# Mutating a nanobody against ribosomal protein bL17

The target is bL17, a protein of the large subunit of the bacterial ribosome.

Target sequence: MPRPRKGKRLGGSASHQKAILSNLTEALIWDEQITTTLTKAKVLRPYAEKIITKARRGDLHSRRLVLRHLSDLEVITKLFDEIAPRYKERPGGYTRIVKLGPRRGDNAEMAMIELV

Starting nanobody: QVQLVESGGGLVQPGGSLRLSCAASGSIYGPRSSGWYRQAPGKQRELVAHISGKGSTTYADSVKGRFTISRDNAKNTVYLQMNSLKPEDTAVYYCNEREWPADASYYADGGPIESWGQGTQVTVSS

Modelled complex:
């Protein structure tokens, strides 16, 4: 008897999608600007901004919450010591998306997402 | 592929200064994040300074106020100016570049593409 599906898989595994978002979030924090598909940038923006909001608190609890999403300790240190302090007076909106047009080959719509 | 070559290490007395250079060559397509790491004997490699693709700088607490990272995009070279050197700064210093090409970031097991230099020895001793 097949197990009923829970709505966790829409075109890929949940762990695969989380791994992509974690990688892109670490790239965004480390390089402060990245290029990806527009679709991924739109999904990445709220995910990354929630992590930055947690980091603004700066306490041990916030670090533990961030560790559920990010694994690179150097990125996490930069997030808490350098990135989050920039936004202590800003309740949100830490990123900007710039559309770059379609890429060659598959014509995927590309975007740059960067920290403001 | 990017190749990184460090230079500028050497022996210096406490309180002295050195300037490390990291020249990048090969397939270079714009500014990217670069960092200096160091490894003392028997210790883990640690980040000393980082400059992002946008030019933001980050420093380890142990070097803040003494070390300055900078980048010359025209020469594809990253510098570490080290002032007020202390014996605990003795280590092999490595430069590193990380990039996330759009295709690599698309895969779950895709991390940054990293390039490392060969290392340059810095010794601070009287």
């Amino acid at each position: 008897m097949p197990r009923p599906r829970k709505g966790k898989r829409l075109g890929g595994s949940a762990s695969h999608q989380k791994a992509i978002l974690s990688n892109l979030t670490e790239a965004l924090i480390w390089d402060e600007q990245i290029t990806t598909t527009l679709t991924k940038a739109k999904v990445l923006r709220p995910y990354a901004e929630k992590i930055i909001t947690k980091a603004r608190r700066g306490d041990l609890h916030s670090r533990r919450l961030v560790l559920r999403h990010l694994s690179d300790l150097e990125v996490i240190t930069k997030l808490f010591d350098e990135i989050a302090p920039r936004y202590k007076e800003r309740p949100g909106g830490y990123t900007r998306i710039v559309k770059l047009g379609p890429r060659r080959g598959d014509n995927a719509e590309m975007a740059m997402i960067e920290l403001v | 592929q990017v190749q990184l070559v460090e230079s500028g290490g050497g022996l210096v007395q406490p309180g002295g200064s050195l300037r490390l250079s990291c020249a990048a060559s090969g397939s270079i397509y714009g500014p990217r994040s670069s960092g200096w790491y160091r490894q003392a004997p028997g210790k883990q490699r640690e980040l000393v300074a980082h400059i992002s693709g946008k030019g933001s700088t980050t420093y380890a607490d142990s070097v803040k106020g003494r070390f300055t990272i900078s980048r010359d995009n025209a020469k594809n070279t990253v510098y570490l100016q080290m002032n007020s050197l202390k014996p605990e700064d003795t280590a092999v210093y490595y430069c590193n570049e990380r990039e996330w090409p759009a295709d690599a970031s698309y895969y779950a097991d895709g991390g940054p593409i990293e390039s490392w230099g060969q290392g340059t020895q810095v010794t601070v001793s009287s």

The site centres on target residues W30, D31, E32 and Q33, with acidic E74, E82 and E114 and basic K40, K78, R86 and R103 also available. Numbering runs sequentially along each chain, not by an antibody scheme, and mutations always belong to the binder. All structures and outcomes here are predictions, untested by experiment. Each trial modifies the incumbent, the best design so far.

## The CDR3 and CDR2 loops

Trial 1 makes A104P in CDR3, where alanine has no lasting target contact. Given this mutation, the model expects improved binding, and the variant becomes the incumbent. Proline rests against target T37 and K40, while binder A102 gains contact with target T35, and binder A108 with target I20. The ring probably adds packing surface and steadies the loop.

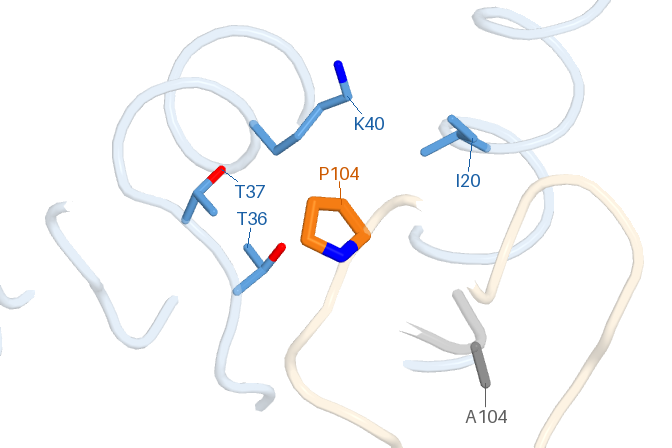
A104P near target I20, T37 and K40, with the old side chain gray, the new one orange and target residues blue. In every panel, a dashed line is a polar contact in that particular model; only those that persist from model to model count as bonds in the text.

Trial 2 combines S52K in CDR2 with D103Y and D109L in CDR3. The serine lies against target D31 and E32, binder D103 grazes target R103, and binder D109 has no regular partner. Predicted binding drops sharply. No reliable pose emerges, so contacts cannot explain the loss, but adding lysine beside acidic residues evidently guarantees nothing.

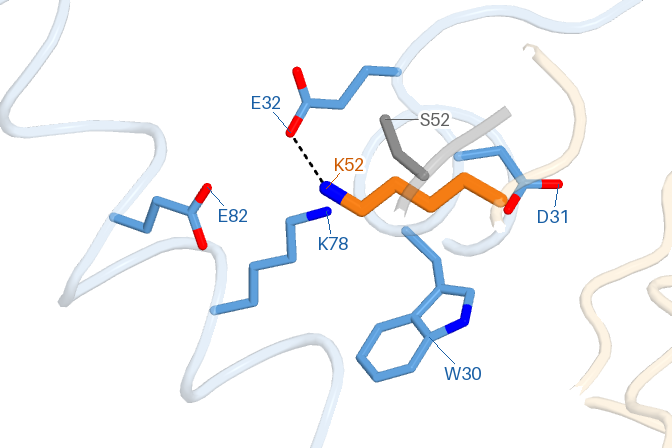
S52K with target W30, D31, E32, K78 and E82.

Trial 3 makes S52P, K54I and R98M. Beside the same serine, binder K54 lies along target E32 and Q33, forms a salt bridge with target E114 and hydrogen-bonds to the target L115 backbone. In CDR3, R98 touches target W30 and pairs with target E74. Judged against the incumbent, the set confers much weaker predicted binding. The model cannot place it with confidence, perhaps because two charge pairs disappear together.

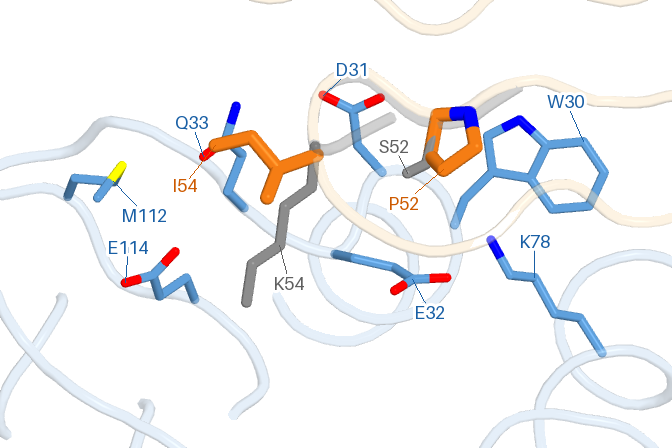
K54I and S52P overlaid on the earlier pose, near target D31, E32, Q33 and E114.

Trial 4 makes Y106G at a CDR3 tyrosine without persistent target contact. Here, modelled binding suffers. The glycine backbone hydrogen-bonds to target K40, but the binder shifts: its G53 loses hydrogen bonds to target D31 and Q33, and its P104 leaves target T37. Despite some new contacts elsewhere, flexible glycine may unsettle a loop shape that tyrosine supports.

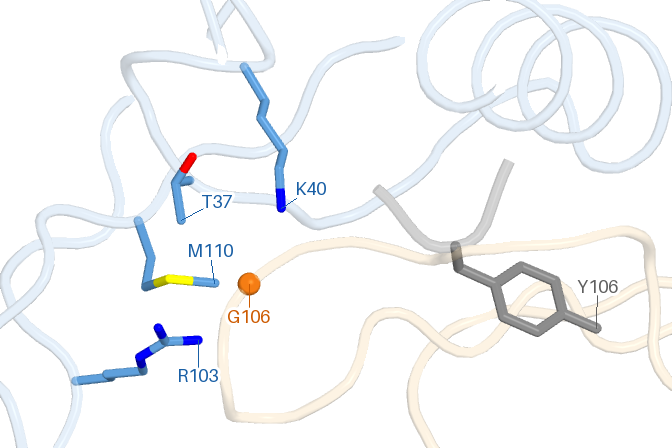
Y106G with target T37, K40, R103 and M110.

## Around target W30, D31 and Q33

Trial 5 makes R98M alone, replacing the arginine that meets target W30 and E74. The model expects greatly diminished binding and finds no dependable pose. Methionine is long but uncharged, so the missing salt bridge is a likely cause. This mutation could account for trial 3 by itself, leaving the effects of S52P and K54I unresolved.

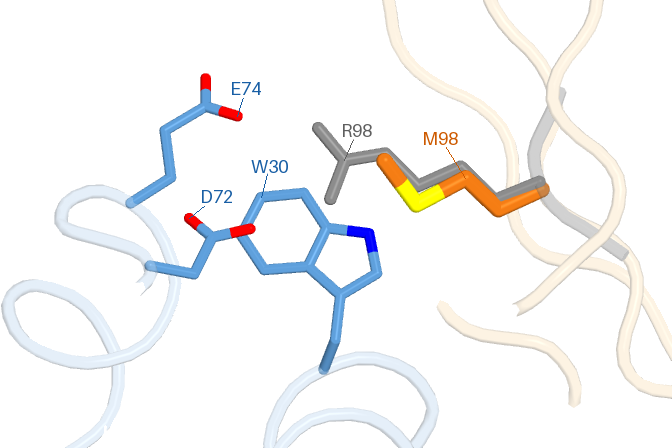
R98M overlaid on the earlier pose, beside target W30, D72 and E74.

Trial 6 combines K54A, A108L and D109T. The lysine reaches target E114 and L115, the alanine touches target H16 and I20, and the aspartate has no stable partner. Computed binding goes down steeply. Binder A54 makes only a backbone hydrogen bond with target D31, leucine retains only target H16, and threonine stays unengaged. Losing the lysine's charge and reach plausibly matters, although the trial does not isolate it.

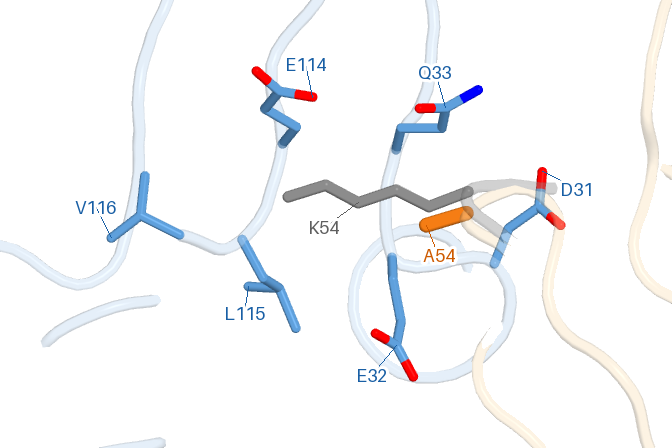
K54A with target D31, E32, Q33, E114 and L115.

Trial 7 makes G53R in CDR2, where the glycine backbone hydrogen-bonds to target D31 and Q33. Relative to the incumbent, it confers far poorer predicted binding. Arginine leans on target D31, but those hydrogen bonds vanish, as does one from the binder S33 backbone. A bulky side chain probably prevents the close approach they need.

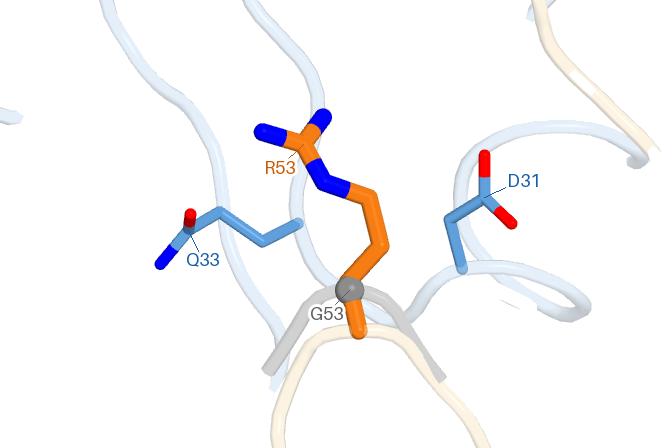
G53R beside target D31 and Q33.

Trial 8 spans all three CDRs with S33H, H50M and P101D. The serine hydrogen-bonds to target W30 and D31, the histidine packs against and hydrogen-bonds to target W30 and K78, and the proline brushes target T35. Modelled binding suffers badly. Disruption of the polar network around target W30 is plausible, but there is no trustworthy pose to show it.

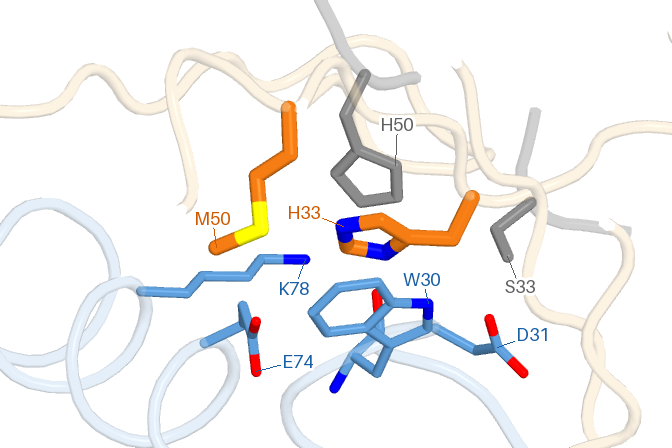
S33H and H50M with target W30, D31, E74 and K78.

Trial 9 combines P31I in CDR1 with E99L and A108D in CDR3. The proline skims target D31 and Q33, the glutamate has no lasting contact, and the alanine touches target H16 and I20. Given these mutations, the model expects greatly improved binding, and all three join A104P in the incumbent.

Isoleucine packs against target Q33, leucine finds no steady partner, and aspartate only grazes target R103. The binder also repositions: its framework Y37 leaves target E74, while its L47 meets target W30 and E74. In this pose, binder R98 pairs with target D31, and binder D109 with target K40 and R103. The gain may come from this wider rearrangement, and no single mutation can be credited.

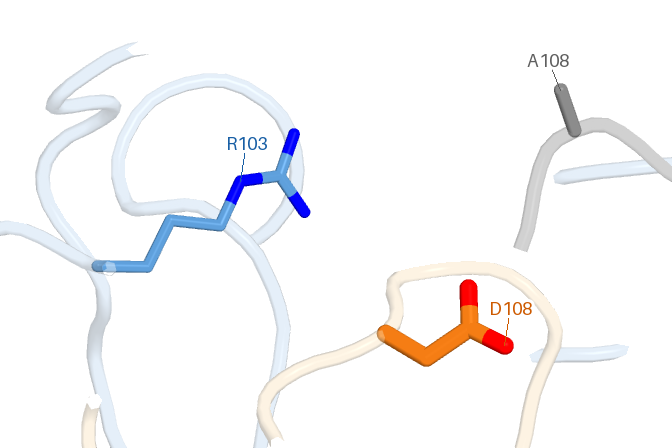
A108D beside target R103.

## Where CDR2 and CDR1 meet the target

Trial 10 makes H50V, S52K and K54L. The histidine hydrogen-bonds to target W30 and the serine to target E32, while the lysine pairs with target E114. Predicted binding falls a long way, and no convincing pose remains. Two hydrophobic replacements give up polar interactions, and lysine may be too long for the serine's place, which would also fit trial 2.

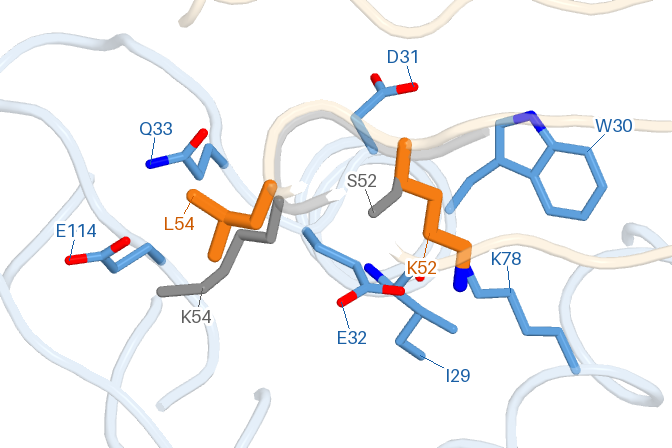
K54L and S52K overlaid on the earlier pose, near target W30, E32, Q33 and E114.

Trial 11 combines H50Y, S56T and S105G. Binder H50 engages target W30, binder S56 hydrogen-bonds to target E32 and R86, and binder S105 brushes target R104. Judged against the incumbent, these confer much weaker computed binding. Tyrosine touches target W30 and K78 without hydrogen bonding, threonine keeps target E32 but loses target R86, and glycine has no regular contact. The pose moves, separating binder D109 from target R103. Even modest enlargements may upset the hydrogen-bond geometry of CDR2.

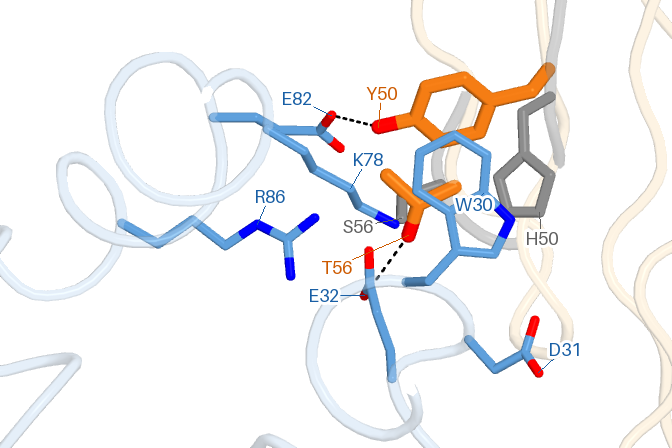
H50Y and S56T with target W30, E32, K78 and R86.

Trial 12 makes S33L at the CDR1 serine that touches and hydrogen-bonds to target D31. With this mutation, predicted binding suffers severely. Leucine finds no lasting contact, and the displaced binder loses hydrogen bonds from its H50 to target W30 and from its G53 to target D31. The position appears to need a small polar side chain, consistent with the set containing S33H.

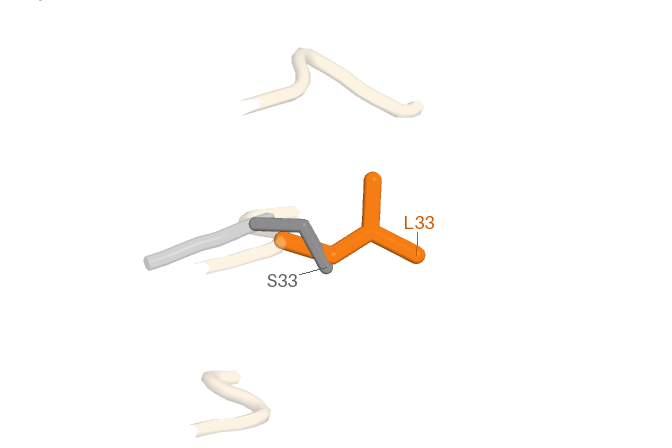
S33L, with no target residue close enough to be drawn.

## The target's strands and the D31 region

Trial 13 makes R98N, S105G and D109N. The arginine forms a salt bridge with target D31, the serine grazes target R104, and the aspartate pairs with target K40 and R103. The model expects diminished binding. Binder N98 still hydrogen-bonds to target D31, glycine skims target R103 and R104, and binder N109 disengages. Binder K54 also ends up near the like charge of target R96. Neutral amides probably substitute only partly for the charge pairs.

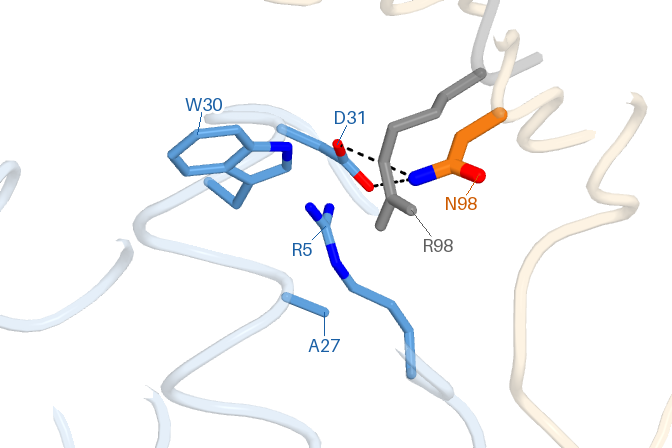
R98N with target R5, A27, W30 and D31.

Trial 14 combines T58S, P104G and D109T. The CDR2 threonine touches and hydrogen-bonds to target E82, the proline shares a backbone hydrogen bond with target R104, and the aspartate bridges target K40 and R103. Modelled binding goes down heavily. In a shifted pose, serine keeps its hydrogen bond but loses the packing, glycine merely brushes target T35 and T36, and binder T109 has no stable partner. A looser CDR3 and lost salt bridges may both contribute.

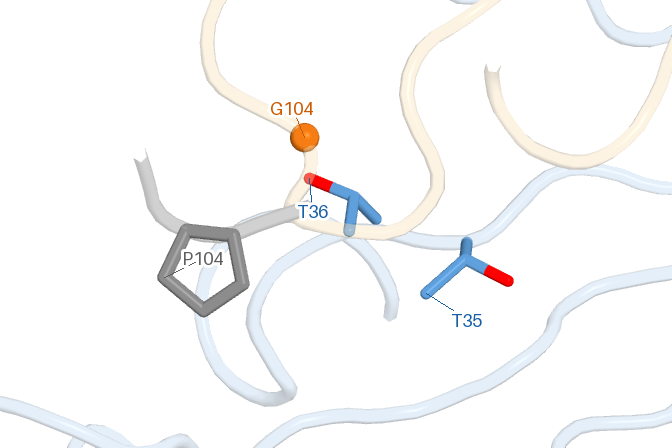
P104G near target T35 and T36.

Trial 15 applies G53R to the current incumbent, whose glycine shares a backbone hydrogen bond with target D31. By comparison, the mutation confers greatly diminished predicted binding. This time the bond survives and arginine packs against target D31, but the binder moves, parting its I31 from target Q33 and its S56 from target R86. In both backgrounds, accommodating arginine seems to cost neighbouring contacts.

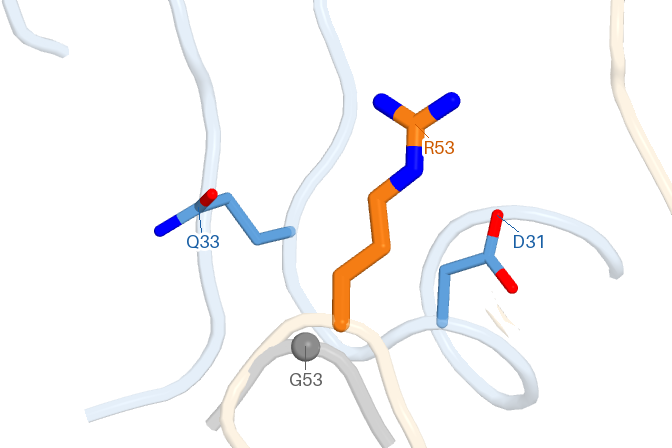
G53R with target D31 and Q33.

Trial 16 makes S105T at the CDR3 serine that lightly touches target R104. Computed binding is essentially unaffected, and the incumbent stays. Threonine makes the same glancing contact, suggesting that its extra methyl group neither obstructs nor adds much.

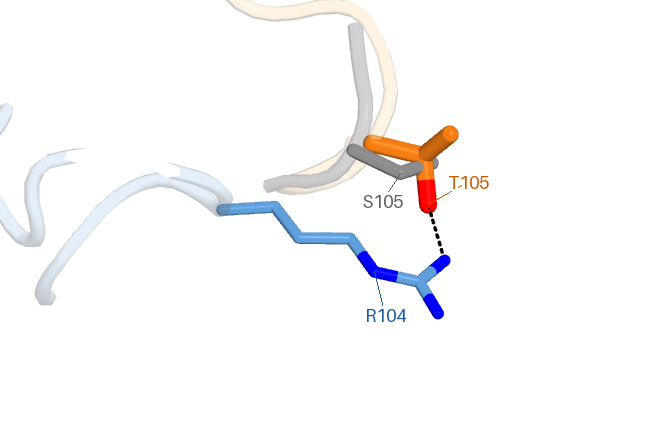
S105T beside target R104.

## What the target wants from a binder

The best design carries P31I, E99L, A104P and A108D. It is predicted to bind far better than the starting nanobody, with a confidently modelled interface.

Final nanobody: QVQLVESGGGLVQPGGSLRLSCAASGSIYGIRSSGWYRQAPGKQRELVAHISGKGSTTYADSVKGRFTISRDNAKNTVYLQMNSLKPEDTAVYYCNERLWPADPSYYDDGGPIESWGQGTQVTVSS

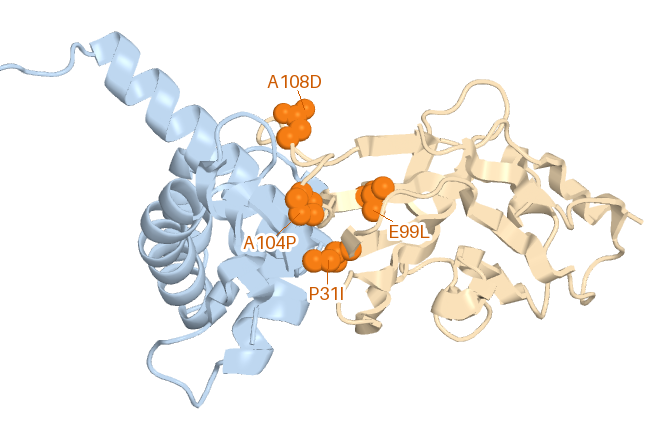
The whole final complex, with the target pale blue, the binder pale orange and side chains that differ from the start as orange spheres.

The predictions favor a close, polar fit around target W30 to Q33. Single mutations support a small hydrogen-bonding residue at binder position 33, glycine at 53 and, at least in the earlier pose, a positive charge at 98. Combined mutations suggest keeping binder H50 against target W30, the hydroxyls of binder S52, S56 and T58 against target E32, R86 and E82, and binder K54 opposite target E114.

In CDR3, the favored design has proline at 104 and an acidic D109 facing target K40 and R103. Aromatic side chains supply packing, though neither is varied here: binder W100 against target A27, I34 and T35, and binder Y107 against target L100, R103 and M110. Binder I31, L99 and D108 are favored as a group, while position 105 accepts serine or threonine.

The predictions argue against bulk at binder positions 33 and 53, against glycine at 106 and, less directly, against removing the charges at 54 and 109.